Interviewer: How does an antibody grip a helix that mixes greasy side chains with charged ones, flanked by loops with exposed backbone? That is the problem posed by this site on the ADF-H domain of mouse twinfilin-2.

The target is: GLAFPLQPEAQRALQQLKQKTVNYIQLKLDLERETIELVHTEPTNVAQLPSRIPRDAARYHFFLYKHTHEGDALESVVFIYSMPGYKCSIKERMLYSSCKSRLLDSVEQDFQLEIAKKIEIGDGAELTAEFLYDEVH

The starting antibody Fv is: VH: EVQLVQSGAEVKKPGESLKISCKGSGYTSPYDAIGWVRQMPGKGLEWMGIIVPYDSLTRYSPSFQGQVTISADKSITTAYLQWSSLKASDTAMYYCARIDLVDPEGFDHWGQGTLVTVSS VL: DIVMTQTPLSSPVTLGQPASISCRSSQSLQTTNGELALYWLQQRPGQPPRLLIYEASNRASGVPDRFSGSGAGTDFTLKISRVEAEDVGVYYCMQDLQIPLTFGGGTKVEIK

Predicted complex (target, then binder):
Amino acid sequence: GLAFPLQPEAQRALQQLKQKTVNYIQLKLDLERETIELVHTEPTNVAQLPSRIPRDAARYHFFLYKHTHEGDALESVVFIYSMPGYKCSIKERMLYSSCKSRLLDSVEQDFQLEIAKKIEIGDGAELTAEFLYDEVH
Amino acid sequence: EVQLVQSGAEVKKPGESLKISCKGSGYTSPYDAIGWVRQMPGKGLEWMGIIVPYDSLTRYSPSFQGQVTISADKSITTAYLQWSSLKASDTAMYYCARIDLVDPEGFDHWGQGTLVTVSS
Amino acid sequence: DIVMTQTPLSSPVTLGQPASISCRSSQSLQTTNGELALYWLQQRPGQPPRLLIYEASNRASGVPDRFSGSGAGTDFTLKISRVEAEDVGVYYCMQDLQIPLTFGGGTKVEIK
């Protein structure tokens, strides 16, 4: 995959996710700087997650999904790549798709975050509580 | 300077296979993709698909999905367009075009074209 | 699919006179950054396509200033202020907002 380096603020956000002091990260590609940049880390629960997905822009997301399985409380980092079916040029689509694998390698290797599930969606409405439960389990 | 050089004209019969090439040179960044465009005789332009040669990430027009194979060899900066079984309706001029994924100009360099003629 | 409709189909022009080519898309071509995913290509007889205009209004490198693009939303125009003999050919609009990428049907500019 193609590589864009992470800006320092995005790196700090990933460290905060490892430490569980944030539960959500949204990242974007900056074509001019050729870097991966932090959009925000607004606290996010499962009900809010669909609203975090832009309808007119591609994004990468990391979400600390808190769930219960057979009585055990679990926390799983879920990666989400959102790419709407319109308003994103082919250049943006190809670039996000190609840069995804190197980002995930870096997240796992350099930040020691285990990604429980990698999800691709076009519409935030797809991210229901039932969907997330089924994907992780 | 960016240049795209395509393989030469082909005369084929229906049912034969074919692989044509598009060799690039002069790239200033690794963020390139190669698109393939068909132009049937006397007709307009049709987008067939796009590939990122570095990792072979490929996307097809729905009209061409399953009809052709787009591939690349990143070691020689070459993209390919391939048919397993040609039809007479594949007679056309085929162009490749380079897209710098981070440059605002799209499709700024085009190959010279490869004429494919398929006749019995 | 985004349908691109060009008019006219043919534009015979006297040398030195202006030409105007229209392109209409079936939906807005505005990208996430507010840019327009609309391109104009020129194909001279016997030659590959050549990029003229990107993002609806920006001339590509080496394109003479007699070519200009304008428009927004779904309606776009390519103008040639003074047609020269070398401008004979077919002009295409193209969008790259959605897969599949689509082209207009082309407008043939010719000298009468």

Designer: Every structure and binding verdict here comes from computation, with no experiment behind it. Numbering runs sequentially along each chain, rather than by an antibody scheme. The template means the best design so far.

Interviewer: What would you anticipate from a trial of heavy-chain P53I, D55N and V102L?

Designer: Essentially no change in predicted binding, so the template stays. Heavy-chain position 53 makes no steady contact either way, N55 keeps the hydrogen bond to target S98 but leaves G1, and heavy-chain L102 adds target E34 to F4 and L95. Small gains and losses may cancel.

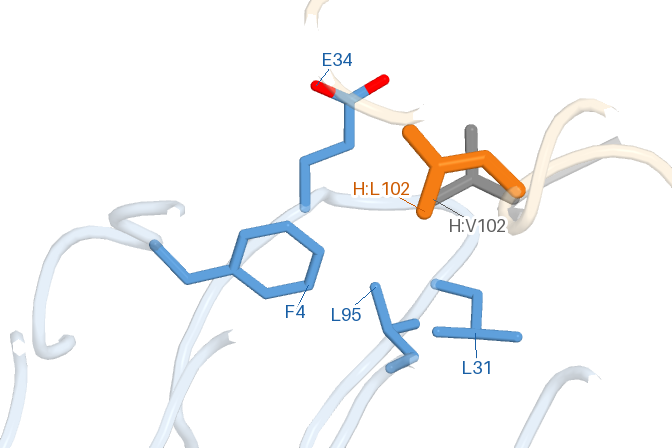
Heavy-chain V102L, old side chain gray and new orange, with target F4, L31, E34 and L95 in blue. Throughout, dashed lines are the polar contacts of just the one model drawn; some don't hold up in repeat predictions, and the text doesn't count them.

Interviewer: With light-chain T32K and I99R, would binding get stronger?

Designer: No, it is predicted to weaken greatly. Light-chain T32 hydrogen-bonds to target E92 and the K87 backbone, while light-chain I99 rests against target I90. Long, positive side chains may suit these places poorly, but the variant has no reliable pose to show why.

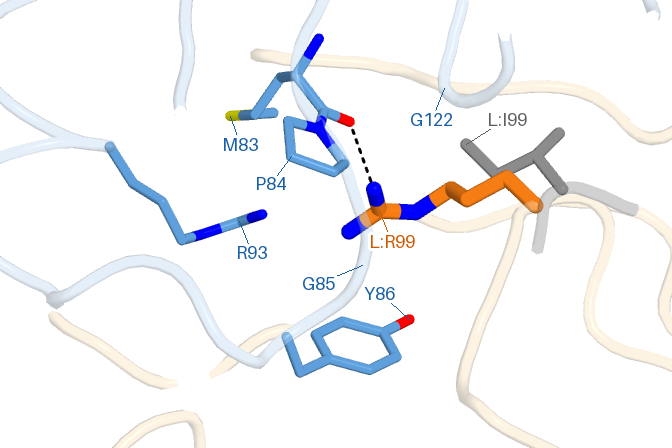
Light-chain I99R, with the old binder overlaid on the new pose, near target M83, Y86 and R93.

Interviewer: How do you categorise heavy-chain L101Y with light-chain T31D and L97M?

Designer: Strongly affinity-reducing, by prediction. Heavy-chain L101 lies against target K91, M94 and L95, and both light-chain positions border target K87. Tyrosine might crowd the helix, but the pose is uncertain and no single replacement can be blamed.

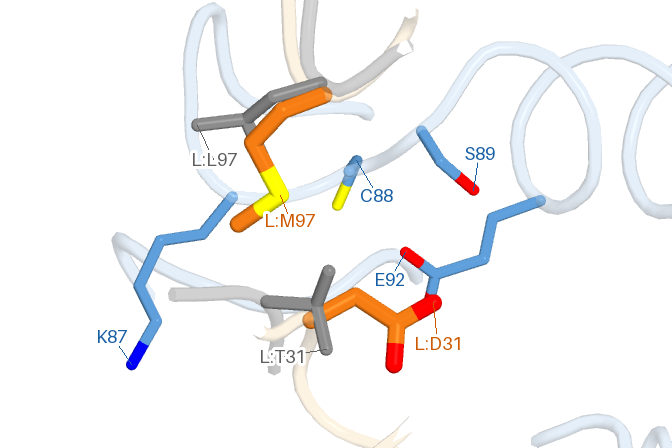
Light-chain L97M and T31D beside target K87, C88, S89 and E92.

Interviewer: Is heavy-chain G106A with light-chain T32N enhancing, neutral or detrimental?

Designer: Enhancing, in the model, and both enter the template. The alanine's methyl meets target K91, which glycine only grazes, although heavy-chain P104 loses its backbone hydrogen bond to that lysine. The asparagine keeps threonine's contacts and adds a hydrogen bond to the target D56 backbone. This trial alone cannot divide the credit.

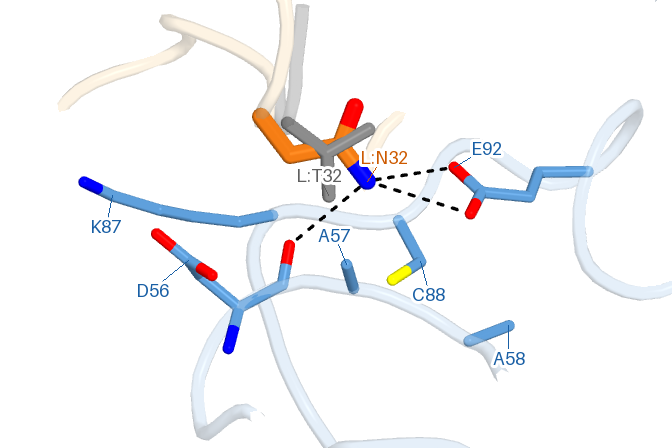
Light-chain T32N among target D56, A57, K87 and E92.

Interviewer: Does light-chain T31N weaken or strengthen the grip?

Designer: It weakens the predicted grip. Either residue only brushes target K87, so the cost seems indirect. Light-chain N32 loses its backbone bond to K87, heavy-chain A106 leaves target K91, and light-chain E35 approaches the like-charged target E32. New contacts with target Y86 apparently do not compensate.

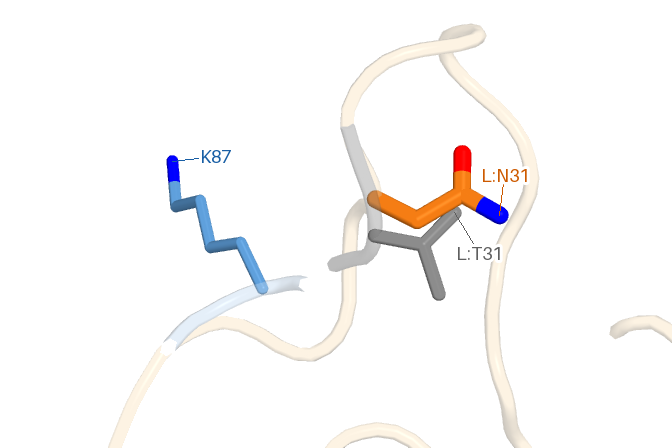
Light-chain T31N beside target K87.

Interviewer: What would you expect from reverting with light-chain N32T?

Designer: Essentially no predicted change, and the template keeps asparagine. Here threonine also bonds to the target D56 backbone, though contacts with target A57, K87 and E92 drop away. Since the reversal costs so little, heavy-chain G106A probably supplies most of the earlier gain.

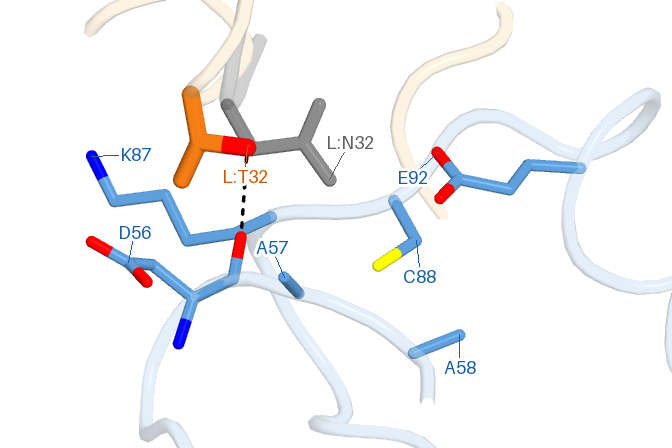
Light-chain N32T among target D56, A57, K87 and E92.

Interviewer: Would heavy-chain V52L and I99V with light-chain L101V bind more strongly?

Designer: Yes, the prediction is stronger, and all three join the template. Heavy-chain L52 reaches target L2, which the shorter valine hardly meets. Heavy-chain V99 still contacts target K91, while light-chain V101 eases away from target I90. Heavy-chain Y31 also gains a hydrogen bond to target E34. Better hydrophobic coverage of L2 is plausible as a cause, but is not isolated.

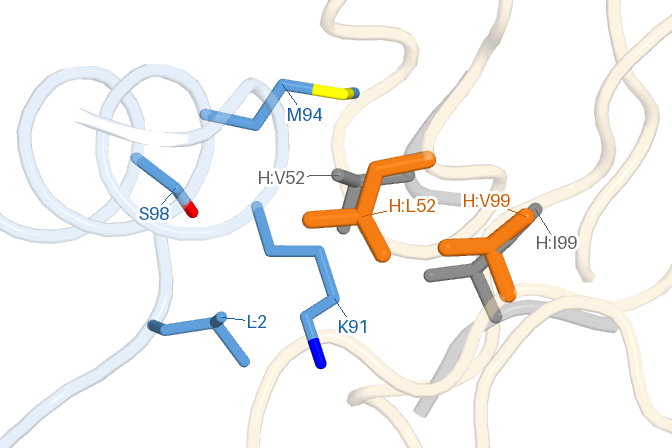
Heavy-chain V52L and I99V with target L2, K91, M94 and S98.

Interviewer: Which category fits heavy-chain L101V with light-chain Q30W?

Designer: Affinity-reducing, as computed. The valine retains target K91 but no longer reaches M94 and L95, presumably leaving that nonpolar patch less covered. Light-chain position 30 only skims target K87 before and after.

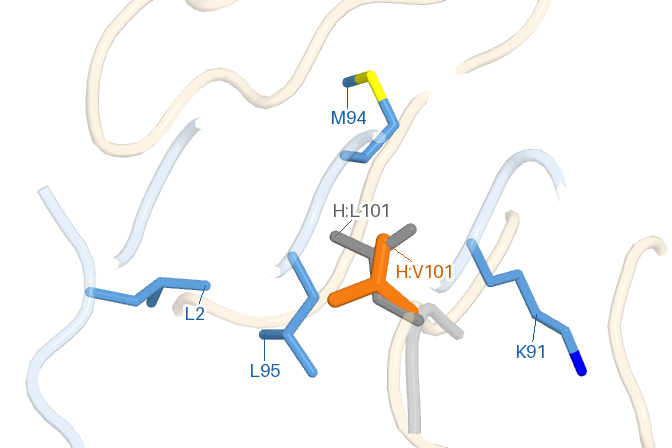
Heavy-chain L101V facing target L2, K91, M94 and L95.

Interviewer: How do you classify light-chain V101L alone?

Designer: Neutral for predicted affinity, so valine stays. Leucine restores fuller contact with target I90 without evident benefit. That suggests the earlier triple replacement owes its gain to heavy-chain V52L, I99V or both.

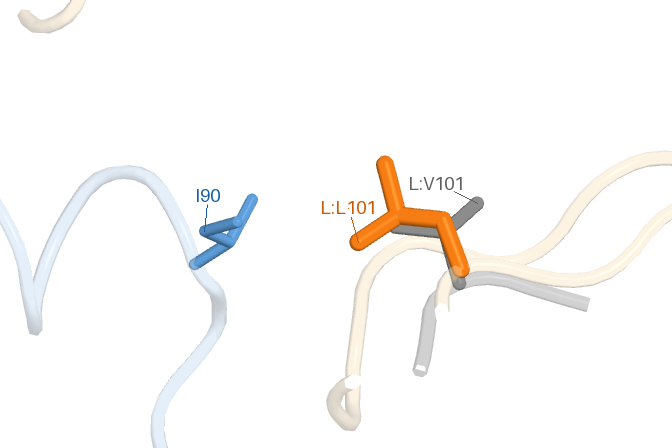
Light-chain V101L beside target I90.

Interviewer: Do heavy-chain Y31M and light-chain D96T loosen or tighten the grip?

Designer: They loosen it in the model. Methionine still touches target L2, F4 and E34, but loses tyrosine's hydrogen bond to E34. Threonine keeps the backbone bond with target I90 but stops packing against it, and light-chain N32 loses its backbone bond to target K87. Either replacement could be responsible.

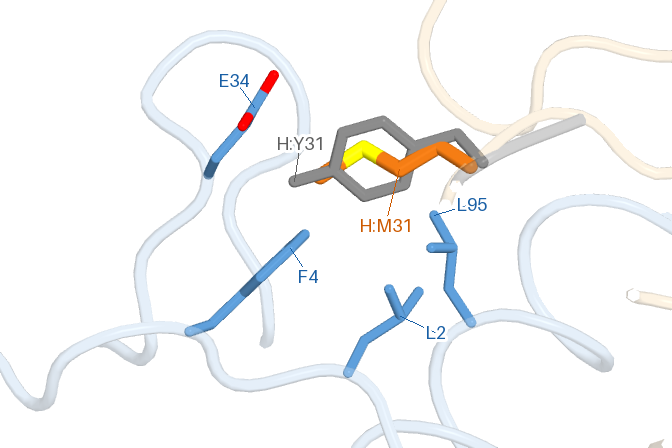
Heavy-chain Y31M with target L2, F4, E34 and L95.

Interviewer: What do you anticipate from heavy-chain Y31I and I50W?

Designer: A large predicted decline. Heavy-chain I31 holds only target L2, giving up F4 and E34. Heavy-chain W50 extends from target M94 to I90 and K91, yet heavy-chain L57 leaves target S97 and light-chain L97 leaves target K87. Losing one ring may uncover a patch while adding another displaces neighbours.

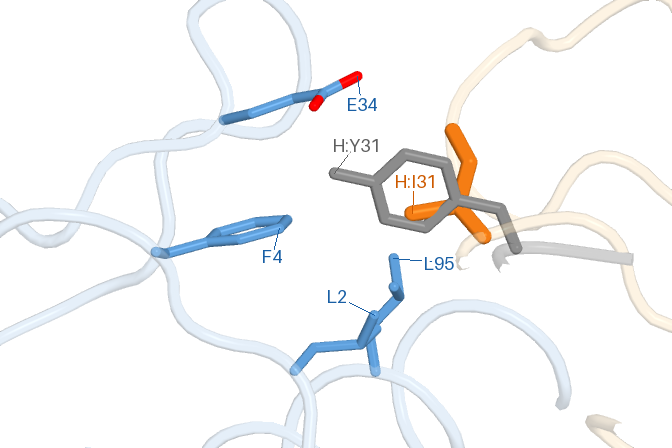
Heavy-chain Y31I with target L2, F4, E34 and L95.

Interviewer: If the template carried only light-chain Q30W, would binding strengthen?

Designer: No, predicted binding stays about the same, and glutamine remains. Both side chains make only glancing contact with target K87. This points to heavy-chain L101V as the cause of the decline when the two are paired.

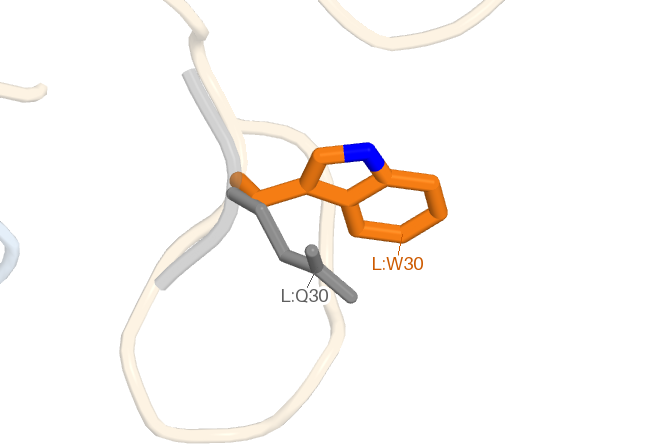
Light-chain Q30W, with no target residue close enough to draw.

Interviewer: How do you categorise heavy-chain V102L by itself?

Designer: Slightly affinity-enhancing in the prediction, and it enters the template. The longer side chain keeps target L95 and reaches E34, while heavy-chain Y31 shifts its packing from E34 to L95. The two may fill this corner more snugly. In the first trial, the accompanying replacements or the different template could mask so small a gain.

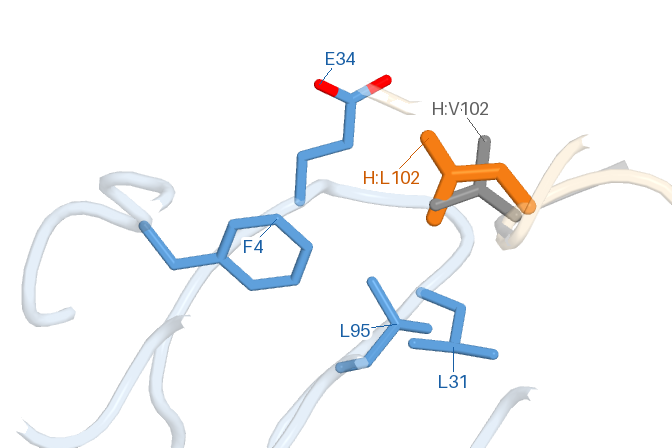
Heavy-chain V102L with target F4, L31, E34 and L95.

Interviewer: Classify heavy-chain D32N and E105R with light-chain Q30L: enhancing, neutral or detrimental?

Designer: Neutral, as modelled, so none is kept. Heavy-chain position 32 still lacks steady contact, and light-chain position 30 stays marginal. Heavy-chain R105 and P104 gain hydrogen bonds to target K91 as heavy-chain A106 loses touch with it. Those bonds use the binder's backbone, so the reversed charge finds no evident partner.

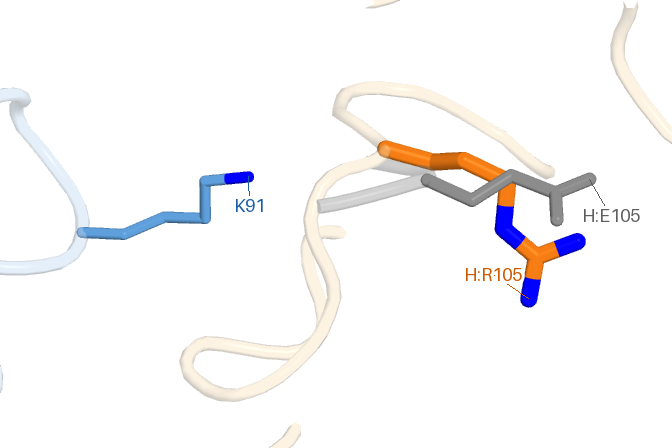
Heavy-chain E105R beside target K91.

Interviewer: Does heavy-chain Y31F with light-chain V101L weaken or strengthen the grip?

Designer: Neither, by prediction, and the template stands. Phenylalanine cannot hydrogen-bond to target E34, but its ring contacts L2, F4, E34 and L95. The leucine meets target I90, as valine does, and target K91 exchanges some partners. Tyrosine's ring thus seems more important than its hydroxyl.

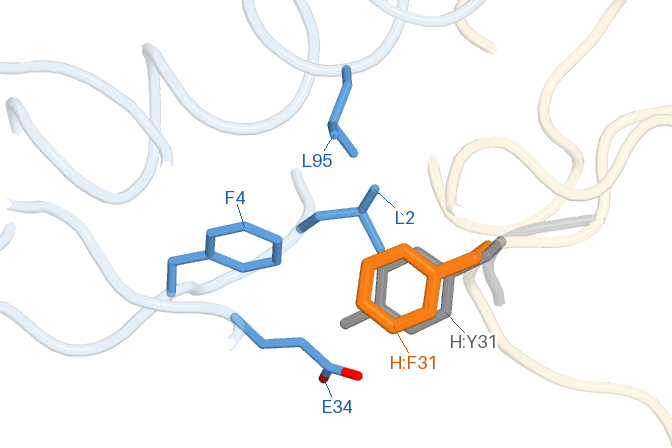
Heavy-chain Y31F with target L2, F4, E34 and L95.

Interviewer: What would you expect from heavy-chain Y31F, V99I and A106P?

Designer: A decline in predicted binding. Phenylalanine keeps the ring contacts without the bond to target E34, and isoleucine still meets target K91, but proline largely loses alanine's contact there. Proline also restricts the backbone, making it a reasonable suspect, although this trial cannot clear the other two replacements.

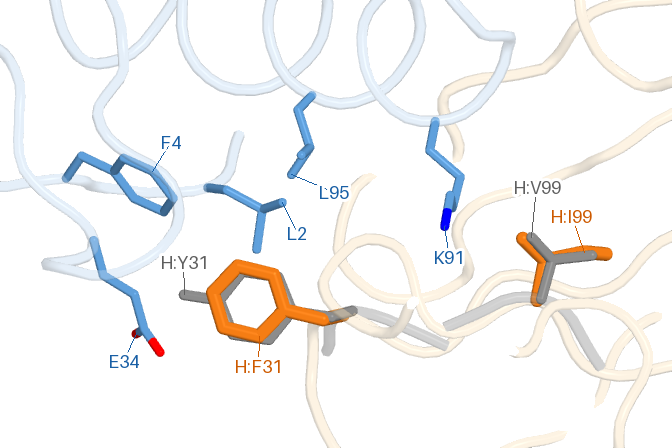
Heavy-chain Y31F and V99I with target L2, F4, E34, K91 and L95.

Interviewer: Which design comes out best overall?

Designer: The template carrying heavy-chain V52L, I99V, V102L and G106A with light-chain T32N and L101V. It is predicted to bind far better than the start, with a confidently modelled interface.

Its sequence is: VH: EVQLVQSGAEVKKPGESLKISCKGSGYTSPYDAIGWVRQMPGKGLEWMGIILPYDSLTRYSPSFQGQVTISADKSITTAYLQWSSLKASDTAMYYCARVDLLDPEAFDHWGQGTLVTVSS VL: DIVMTQTPLSSPVTLGQPASISCRSSQSLQTNNGELALYWLQQRPGQPPRLLIYEASNRASGVPDRFSGSGAGTDFTLKISRVEAEDVGVYYCMQDLQIPVTFGGGTKVEIK

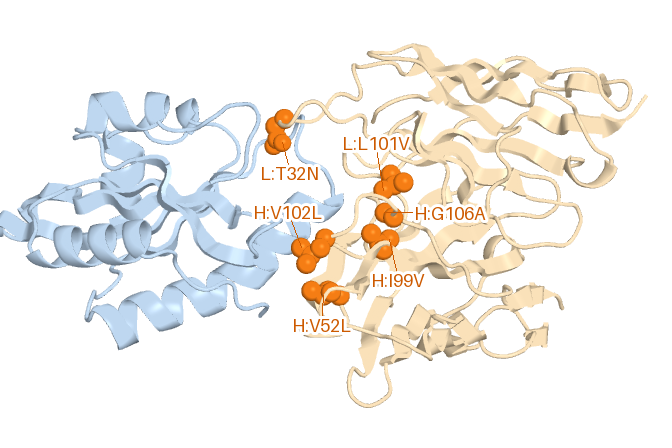
The whole final complex, target pale blue and binder pale orange, with side chains that differ from the start as orange spheres.

Interviewer: What does this target want from a binder?

Designer: The predictions favor closely fitted nonpolar side chains over the helix and its neighbouring patch. That means leucine at heavy-chain 101 across target K91, M94 and L95, an aromatic ring at heavy-chain 31 against target L2 and F4, and, slightly, leucine at heavy-chain 102. Alanine at heavy-chain 106 suits target K91, probably through the lysine's hydrocarbon stem. Heavy-chain L52 and V99 are supported only as a pair.

Heavy-chain W47 and I50 and light-chain I99 surround target I90, where light-chain 101 accepts valine or leucine. Hydrogen bonds secure the edge: light-chain D96 pairs with the target I90 backbone, and a small polar residue at light-chain 32, asparagine or threonine, serves the region around target D56, K87 and E92.

The predictions disfavor shortening heavy-chain L101 and putting asparagine at light-chain 31. With less certainty, because they come in combinations, they also warn against removing the ring at heavy-chain 31, large aromatics at heavy-chain 50 or 101, proline at heavy-chain 106, and long positive side chains at light-chain 32 and 99.